Client: The target is a bacterial DUF4280 domain-containing protein: MKPLLIQGTMLKCSFGSAPAPLMVLPDKKVNSMLPVAVSADHVPFLNILPFGMCSNPANPMVMAATAAAMGALTPVPCIPCTAEAWSGACGKVKVKGKPALNLDARLNCLYGGSIQAAAPMQPTVLL

The starting antibody Fv, with its heavy (HC) and light (LC) chains each numbered sequentially, is: VH: QVQLVESGAEVKKPGSSVKVSCKASGGSIDDDFVSWVRQAPGQGPEWMGGIVPNSDVTKYAPKFQGRVTITADDFAGTVYMELSSLRSEDTAMYYCAKTEGGDIQKGMDVWGKGTTVTVSS VL: QSVLTQPPSVSAAPGQKVTISCSGSSSNIGYGKVSWYQQLPGTAPKLLIYDNNKRPSGIPDRFSGSKSGTSATLGITGLQTGDEADYYCGTLQLLDGLEFVFGGGTKLTVL

Predicted structure:
Amino acid sequence: MKPLLIQGTMLKCSFGSAPAPLMVLPDKKVNSMLPVAVSADHVPFLNILPFGMCSNPANPMVMAATAAAMGALTPVPCIPCTAEAWSGACGKVKVKGKPALNLDARLNCLYGGSIQAAAPMQPTVLL
Amino acid sequence: QVQLVESGAEVKKPGSSVKVSCKASGGSIDDDFVSWVRQAPGQGPEWMGGIVPNSDVTKYAPKFQGRVTITADDFAGTVYMELSSLRSEDTAMYYCAKTEGGDIQKGMDVWGKGTTVTVSS
Amino acid sequence: QSVLTQPPSVSAAPGQKVTISCSGSSSNIGYGKVSWYQQLPGTAPKLLIYDNNKRPSGIPDRFSGSKSGTSATLGITGLQTGDEADYYCGTLQLLDGLEFVFGGGTKLTVL
């Protein structure tokens, strides 16, 4: 059984320069210090925060910055364009009727990045 | 069938503040994204910001950042919007509106009837 | 000035079809999902279309939506005099954070 993702789980983007924490909005009715993430937790700037700089050459803003730099690949600030919900979520565990996320969950950014949980550094996040 | 009702119309002087309430009935808004949208006479709607009441997480349009404060009352099913440093161009119809769940990109499926705020000297 | 551009007005006869366009950019329509609103005179806006092309319960199927690239289109067939209203597109704009934006609006006249 793979660990569930929770509030603050570090995410990585395949073209991002830095990890970012997954934001699972608190729920006053559920007395949980670390709420479990679900497939609906994909809203840009609400659940999914920027991954530093984006280096994807196919990102139009990177293309423009690179052209301005005479062809030297030039990253730009990440905009997490995550319009669709998480895929690969655990179907057996649901919270508020939505599948819970585990380490198999994947999220796509329109600018070509693939987002997933970073490997846990220490087990302190698995509780 | 959730219904939203804004508080009554207000007339304010320039430089003052206004606080408008939005009360939900016929269901819960606790997990919804509740937005405030204004519409000046003869113009289109303008999103000001919103809140998820059960989490107190807020987002504001850049134009209103620093002048608008949106809050929620845990017990009354009520959301508030306070706009400070009022000017004549803040004269508008103010609506509360909600999106089911927290995903605001799905748009606003329930709207209040609106309330007028008039700013005049 | 709205970042989503709509024609200021359109008109057609009863029973005909109209389309209303909404032009944006890669930071709004290009990434995301468009919703459409009808505002009858003296009333609040009403959701007609969400997720680009889906209708809420109670919206007749003569209202349709589509999106291609950085543009969205509302289609209305079988026009009725009761369709005379202002129509707005809406979507998220992502630059430095989350903002919801509306188009400038289109006045539909049924002649």

Consultant: All structures and binding effects here are computed estimates, and none has been tested by experiment.

Client: The first round makes HC N54→L and LC Y31→R. N54, in CDR-H2, lies against target D27 and K28 and hydrogen-bonds to both; Y31, in CDR-L1, rests on target C81, A83 and L110. What is your verdict?

Consultant: Very favourable: predicted binding rises sharply, and this becomes the template. L54 keeps the backbone hydrogen bond to target K28 and packs against D27 and K29. R31 meets target C81 and Y111, hydrogen-bonding to the latter. Arginine's long arm and polar tip may suit that patch, but either edit could explain the gain.

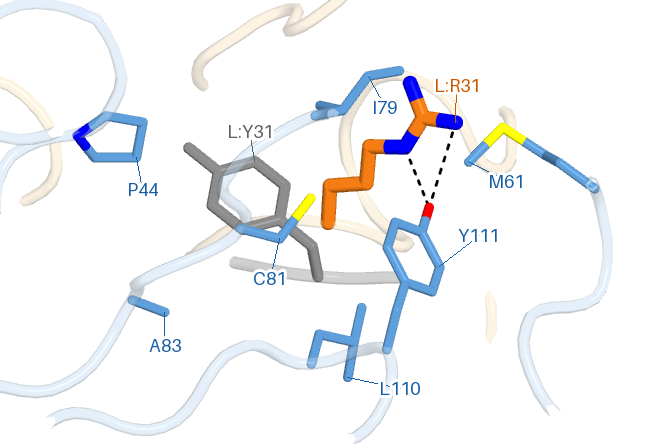
LC Y31→R near target C81 and Y111, with the old side chain gray, the new one orange and target residues blue. The close-ups each come from a single predicted structure, whose polar contacts are dashed; the text follows the consensus of the predictions, so the two can differ.

Client: HC G102, in CDR-H3, only grazes target V43 and L46. Could you tell me whether G102→D improves affinity?

Consultant: No, predicted affinity drops. D102 reaches target L46 but sits close to D41, and the two negative charges probably repel. LC R31 also loses its hydrogen bond.

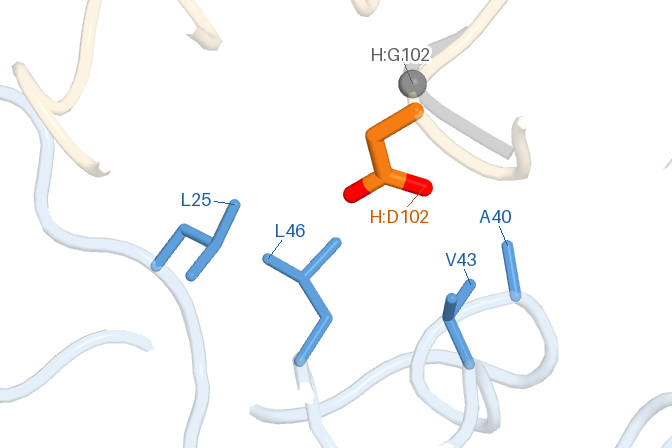
HC G102→D beside target V43 and L46.

Client: Next are HC D56→I and D103→G. D56 forms a salt bridge with target K28, while D103 hydrogen-bonds to target H42 and touches V43. Is affinity gained or lost?

Consultant: The model shows a heavy loss and a different pose. I56 finds no stable partner, and G103 merely skims target H42 and A83. Removing two polar anchors together likely unseats the binder.

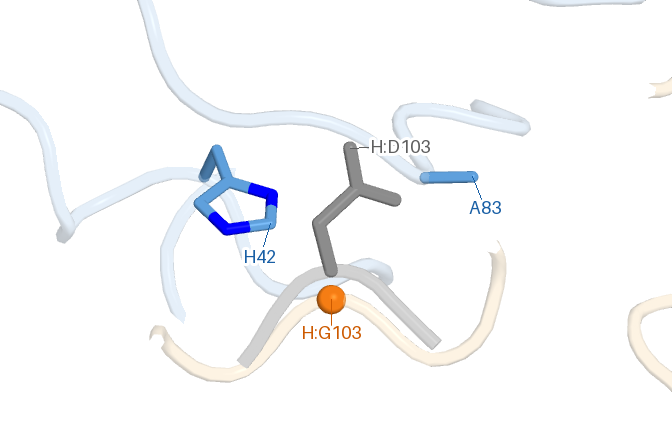
HC D103→G near target H42 and A83, with the old binder laid onto the new pose.

Client: Now take HC S55→N, V57→L and Q105→Y with LC D96→L. S55 and V57 cover target L25, with S55 also on P26. Q105 brushes the target around V43 and A83, and D96 brushes F45. Is stronger binding predicted?

Consultant: No, it appears much weaker, and the pose shifts. N55 and L57 leave target L25 for F45, Y105 meets C81 and A83, and L96 is faintly near M61. HC D74 loses its salt bridge to target K28. Larger side chains may fit poorly over L25, though no edit is isolated.

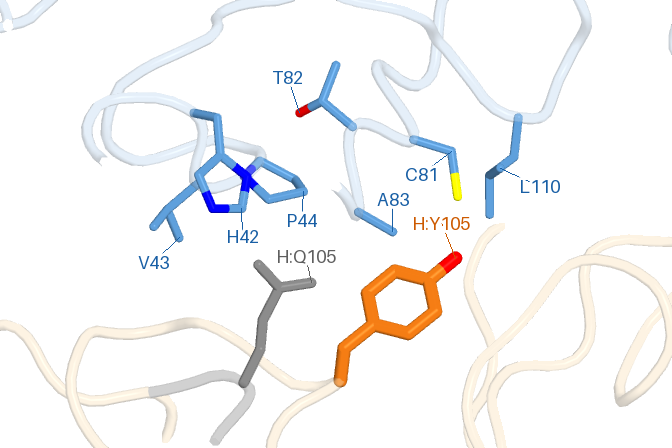
HC Q105→Y near target C81 and A83.

Client: LC R31 holds target C81 and Y111, and LC K33 pairs with target E84. Would you keep R31→I with K33→R?

Consultant: Drop it; modelled binding suffers. I31 retains the packing, but its side chain cannot hydrogen-bond to target Y111. R33 trades the salt bridge for a hydrogen bond to the backbone of target A83. Either loss might matter.

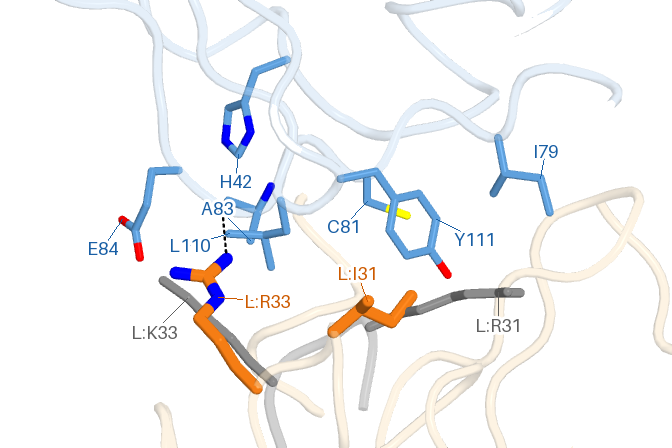
LC R31→I and K33→R near target C81, A83, E84 and Y111.

Client: Characterise the outcome of HC G102→Y, at the glycine that skims target V43 and L46.

Consultant: Improved binding is predicted, so it joins the template. Y102 packs against target L25, A40, D41 and L46 and hydrogen-bonds to D41. The ring seems to fill a largely hydrophobic space, while its uncharged hydroxyl suits the acid that aspartate likely repels.

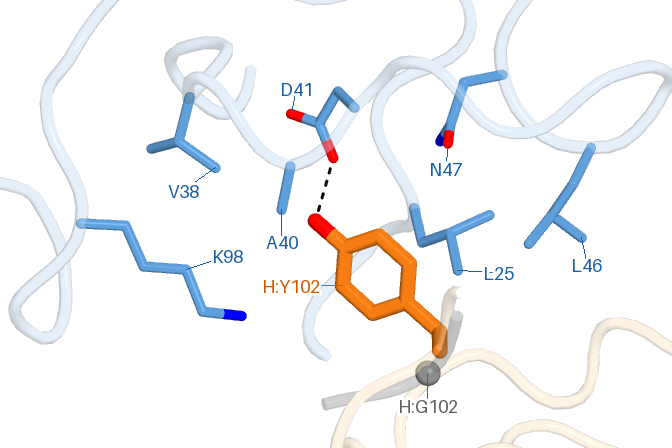
HC G102→Y among target L25, A40, D41 and L46.

Client: This round combines HC P53→D, K59→L and Y102→R with LC R31→I. P53's backbone bonds to target K28; K59 bonds to the backbone of target F45 and touches L46. Y102 sits by target D41, and R31 on C81, L110 and Y111. Your verdict?

Consultant: Very unfavourable; computed binding falls steeply. The model cannot place the binder reliably, so there are no new contacts to interpret. Disturbing so many anchors at once may be the cause.

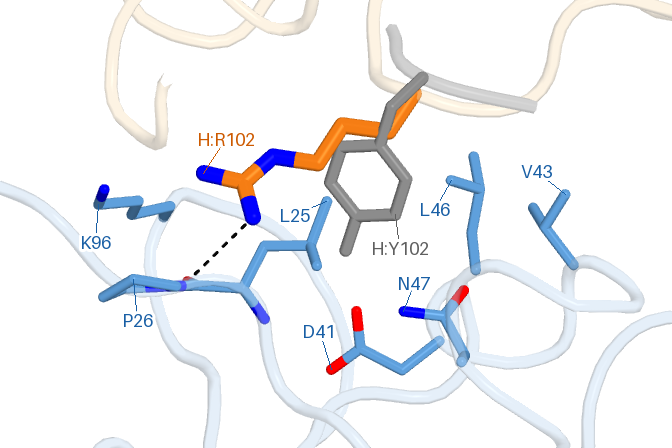
HC Y102→R with target L25, D41 and L46.

Client: Does HC L54→V with LC R31→I, K33→R and L95→P improve affinity? L54 touches target D27, K28 and K29; R31 covers C81, L110 and Y111; K33 meets A83 and E84; and L95, in CDR-L3, grazes F45 and I79.

Consultant: No, expected affinity drops. V54 loses target K29 and I31 loses L110, although R33 keeps the E84 salt bridge and P95 reaches I79. Thinner packing could be responsible, and R31→I again appears in a weaker design.

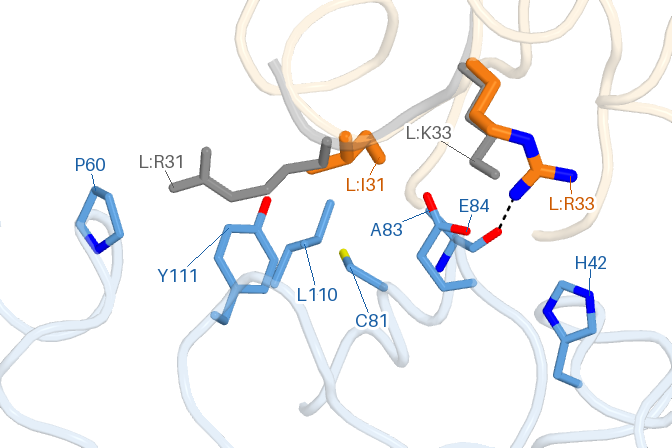
LC R31→I and K33→R near target C81, E84, L110 and Y111.

Client: From those same template contacts, does HC L54→I with LC K33→R gain or lose affinity?

Consultant: Neither; predicted affinity is about conserved, and the template stays. I54 keeps target D27 and the K28 backbone bond, while R33 bonds to the A83 backbone instead of E84. That salt bridge thus looks dispensable, which casts more suspicion on R31→I in the earlier rounds.

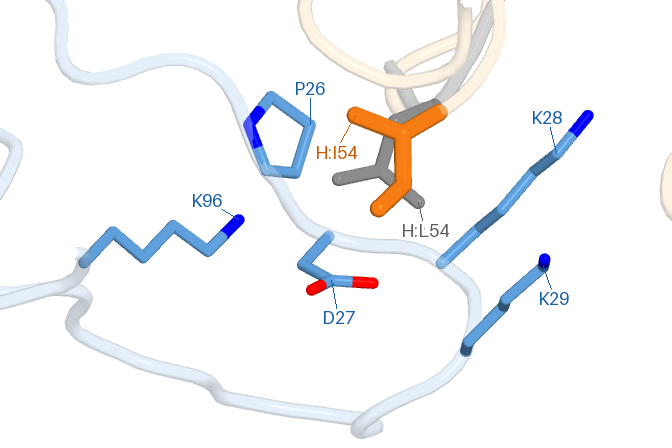
HC L54→I beside target D27, K28 and K29.

Client: Consider HC L54→I and I104→L with LC K33→H and G97→T. L54 lies along target D27 to K29, and K33 by A83 and E84. I104 has no lasting target contact, and G97 just brushes target F45. Is stronger binding predicted?

Consultant: Yes, it appears stronger, and all four edits enter the template. I54 holds target D27 and K28, H33 hydrogen-bonds to E84, and L104 and T97 still touch little or nothing. Elsewhere, packing appears between HC D31 and target K96, HC D74 and target K28, and LC L98 and target V43. The loops may settle better, but no single edit earns the credit.

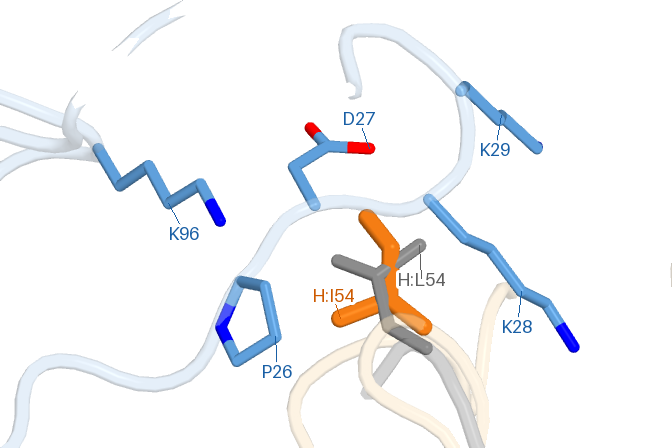
HC L54→I next to target P26, D27, K28 and K29.

Client: HC S55 rests on target L25 and P26, and LC D96 grazes F45. Keep or drop S55→A with D96→G?

Consultant: Drop it; predicted binding suffers. Both new residues keep the old contacts, so the cause may be indirect: neighbouring HC D56 loses its salt bridge to target K28, and HC D31 packs less against K96.

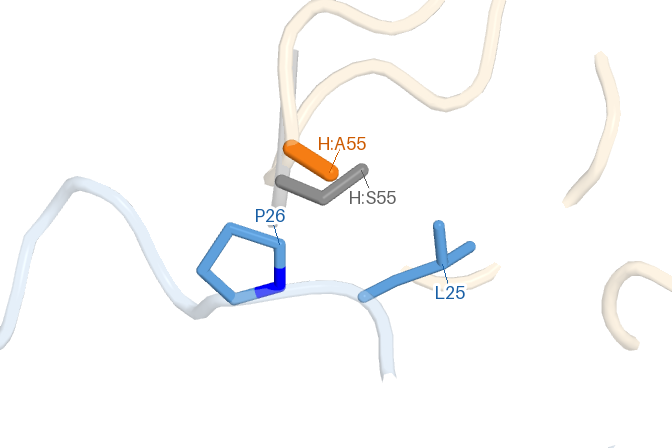
HC S55→A beside target L25 and P26.

Client: Characterise LC D96→L alone, at that marginal contact with target F45.

Consultant: Modelled binding is essentially unchanged, so the template keeps D96. Leucine scarcely reaches target F45 either, which probably leaves its hydrophobic surface little to bury.

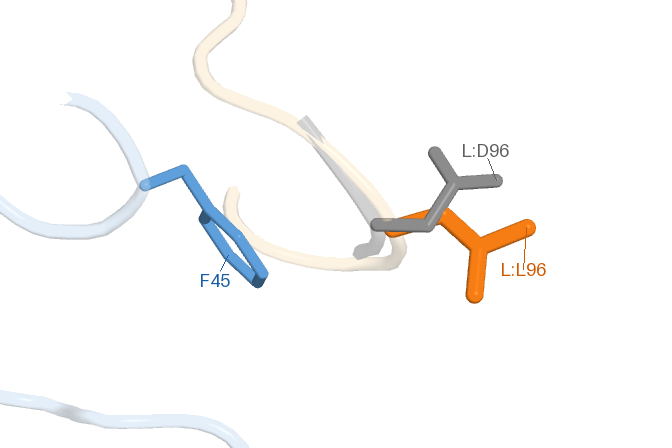
LC D96→L near target F45.

Client: What is your verdict on LC R31→L with T97→Y? R31 now packs against target I79 and C81 and bonds to Y111; T97 skims F45.

Consultant: Strongly unfavourable; predicted binding goes far down. L31 covers target C81, L110 and Y111 without a hydrogen bond, Y97 stays peripheral, and LC L98 moves from target V43 to F45. Packing alone seems insufficient at position 31, though Y97 may share the blame.

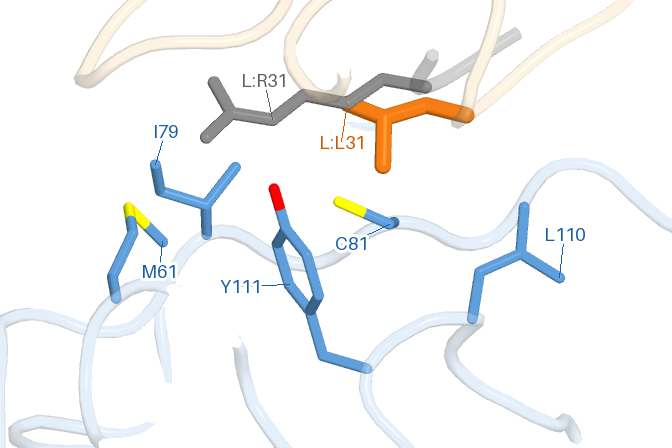
LC R31→L near target I79, C81, L110 and Y111.

Client: Does HC I54→N and Y102→I with LC R31→F and L95→A improve affinity? I54 meets target D27 and K28, Y102 bonds to D41, R31 bonds to Y111, and L95 grazes F45 and I79.

Consultant: No, computed affinity drops greatly. N54 hydrogen-bonds to target D27 and K28, and A95 stays marginal. I102 touches only target L25 and V43, while F31 lies on C81 to A83 and L110. Losing the bonds to D41 and Y111 plausibly contributes.

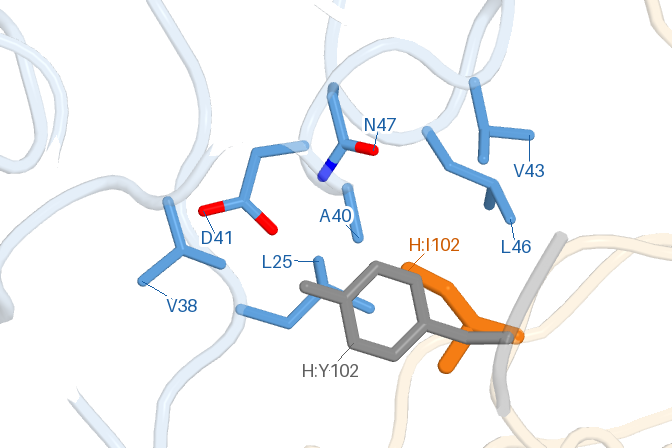
HC Y102→I among target L25, D41, V43 and L46.

Client: Does HC D31→T, P53→W and Y102→K with LC R31→Y gain or lose affinity? D31, in CDR-H1, pairs with target K96; P53 bonds to K28, Y102 to D41 and R31 to Y111.

Consultant: It is predicted to lose a great deal. T31 lets go of target K96, though W53 keeps the backbone bond. Y31 leaves target Y111 and bonds to the T82 backbone. K102 forms a salt bridge with target D41 but abandons L25, A40 and L46. The new charge pair apparently cannot offset the combined losses.

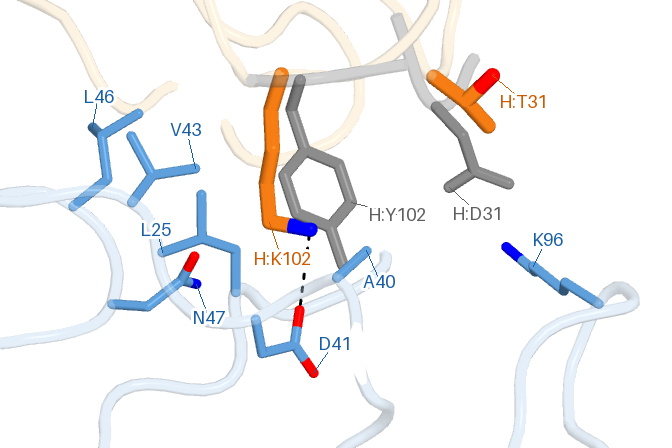
HC Y102→K and D31→T near target D41, V43 and K96.

Client: HC D31 pairs with target K96, and HC I54 meets D27 and K28. Is D31→E with I54→L predicted to bind more strongly?

Consultant: No, it appears comparable, and the template stands. E31 touches target K96 without the salt bridge, while L54 adds K29. These conservative edits may each be minor, or may cancel.

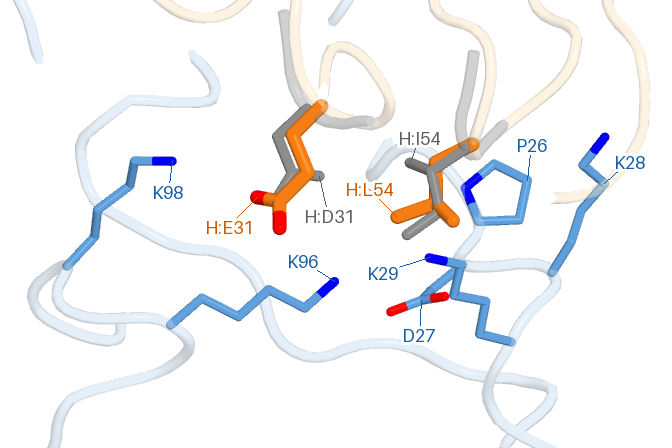
HC I54→L and D31→E near target D27, K29 and K96.

Client: Would you keep HC K59→F with Y102→W? K59 bonds to the target F45 backbone and touches L46; Y102 sits among target L25, A40, D41 and L46.

Consultant: Drop it; expected binding suffers. F59 packs against target F45 and L46 but forfeits the hydrogen bond. W102 leaves target L25, reaches V38 and K96, and bonds to A40, D41 and N47. These plentiful contacts do not explain the decline, though the lost K59 bond might.

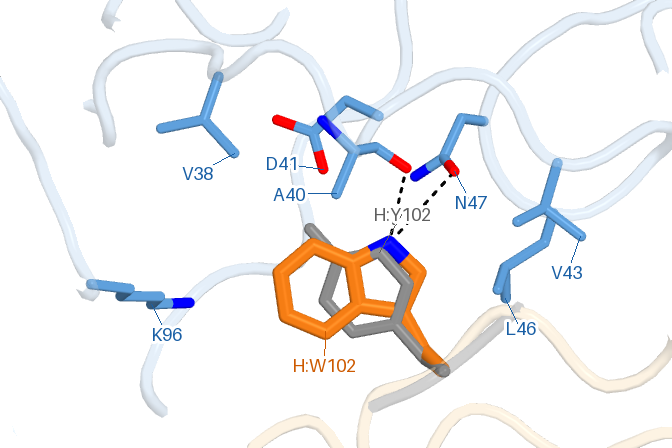
HC Y102→W among target V38, A40, D41, N47 and K96.

Client: Which design is best overall?

Consultant: The round ten template, carrying HC N54→L→I, G102→Y and I104→L with LC Y31→R, K33→H and G97→T. It is predicted to bind far better than the start, with a confidently modelled interface: VH: QVQLVESGAEVKKPGSSVKVSCKASGGSIDDDFVSWVRQAPGQGPEWMGGIVPISDVTKYAPKFQGRVTITADDFAGTVYMELSSLRSEDTAMYYCAKTEGYDLQKGMDVWGKGTTVTVSS VL: QSVLTQPPSVSAAPGQKVTISCSGSSSNIGRGHVSWYQQLPGTAPKLLIYDNNKRPSGIPDRFSGSKSGTSATLGITGLQTGDEADYYCGTLQLLDTLEFVFGGGTKLTVL

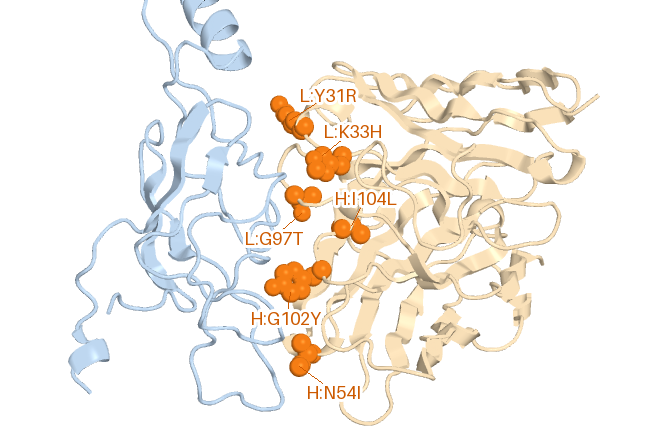
The whole final complex, with the target pale blue, the binder pale orange and side chains that differ from the start as orange spheres.

Client: What does this target want from a binder?

Consultant: The predictions favour tyrosine at HC 102, packing among target L25, A40 and L46 while bonding to D41; it is the only improvement isolated to one edit. They favour arginine at LC 31, by target C81 and Y111, since every variant replacing it fares worse, albeit alongside other edits.

Along the target's L25 to K29 loop, they favour leucine or isoleucine at HC 54 and the compact HC S55 and V57. Acids at HC 30, 31, 56 and 74 complement target K29, K96 and K28. HC K59 and D103 supply hydrogen bonds to target F45 and H42, LC H33 offers one to E84, and LC L94 and L98 cover target V43 to F45.

Avoid an acid at HC 102, and be wary of trading polar anchors for hydrophobic side chains. Expect little from leucine at peripheral LC 96, and do not assume that more contacts mean stronger predicted binding.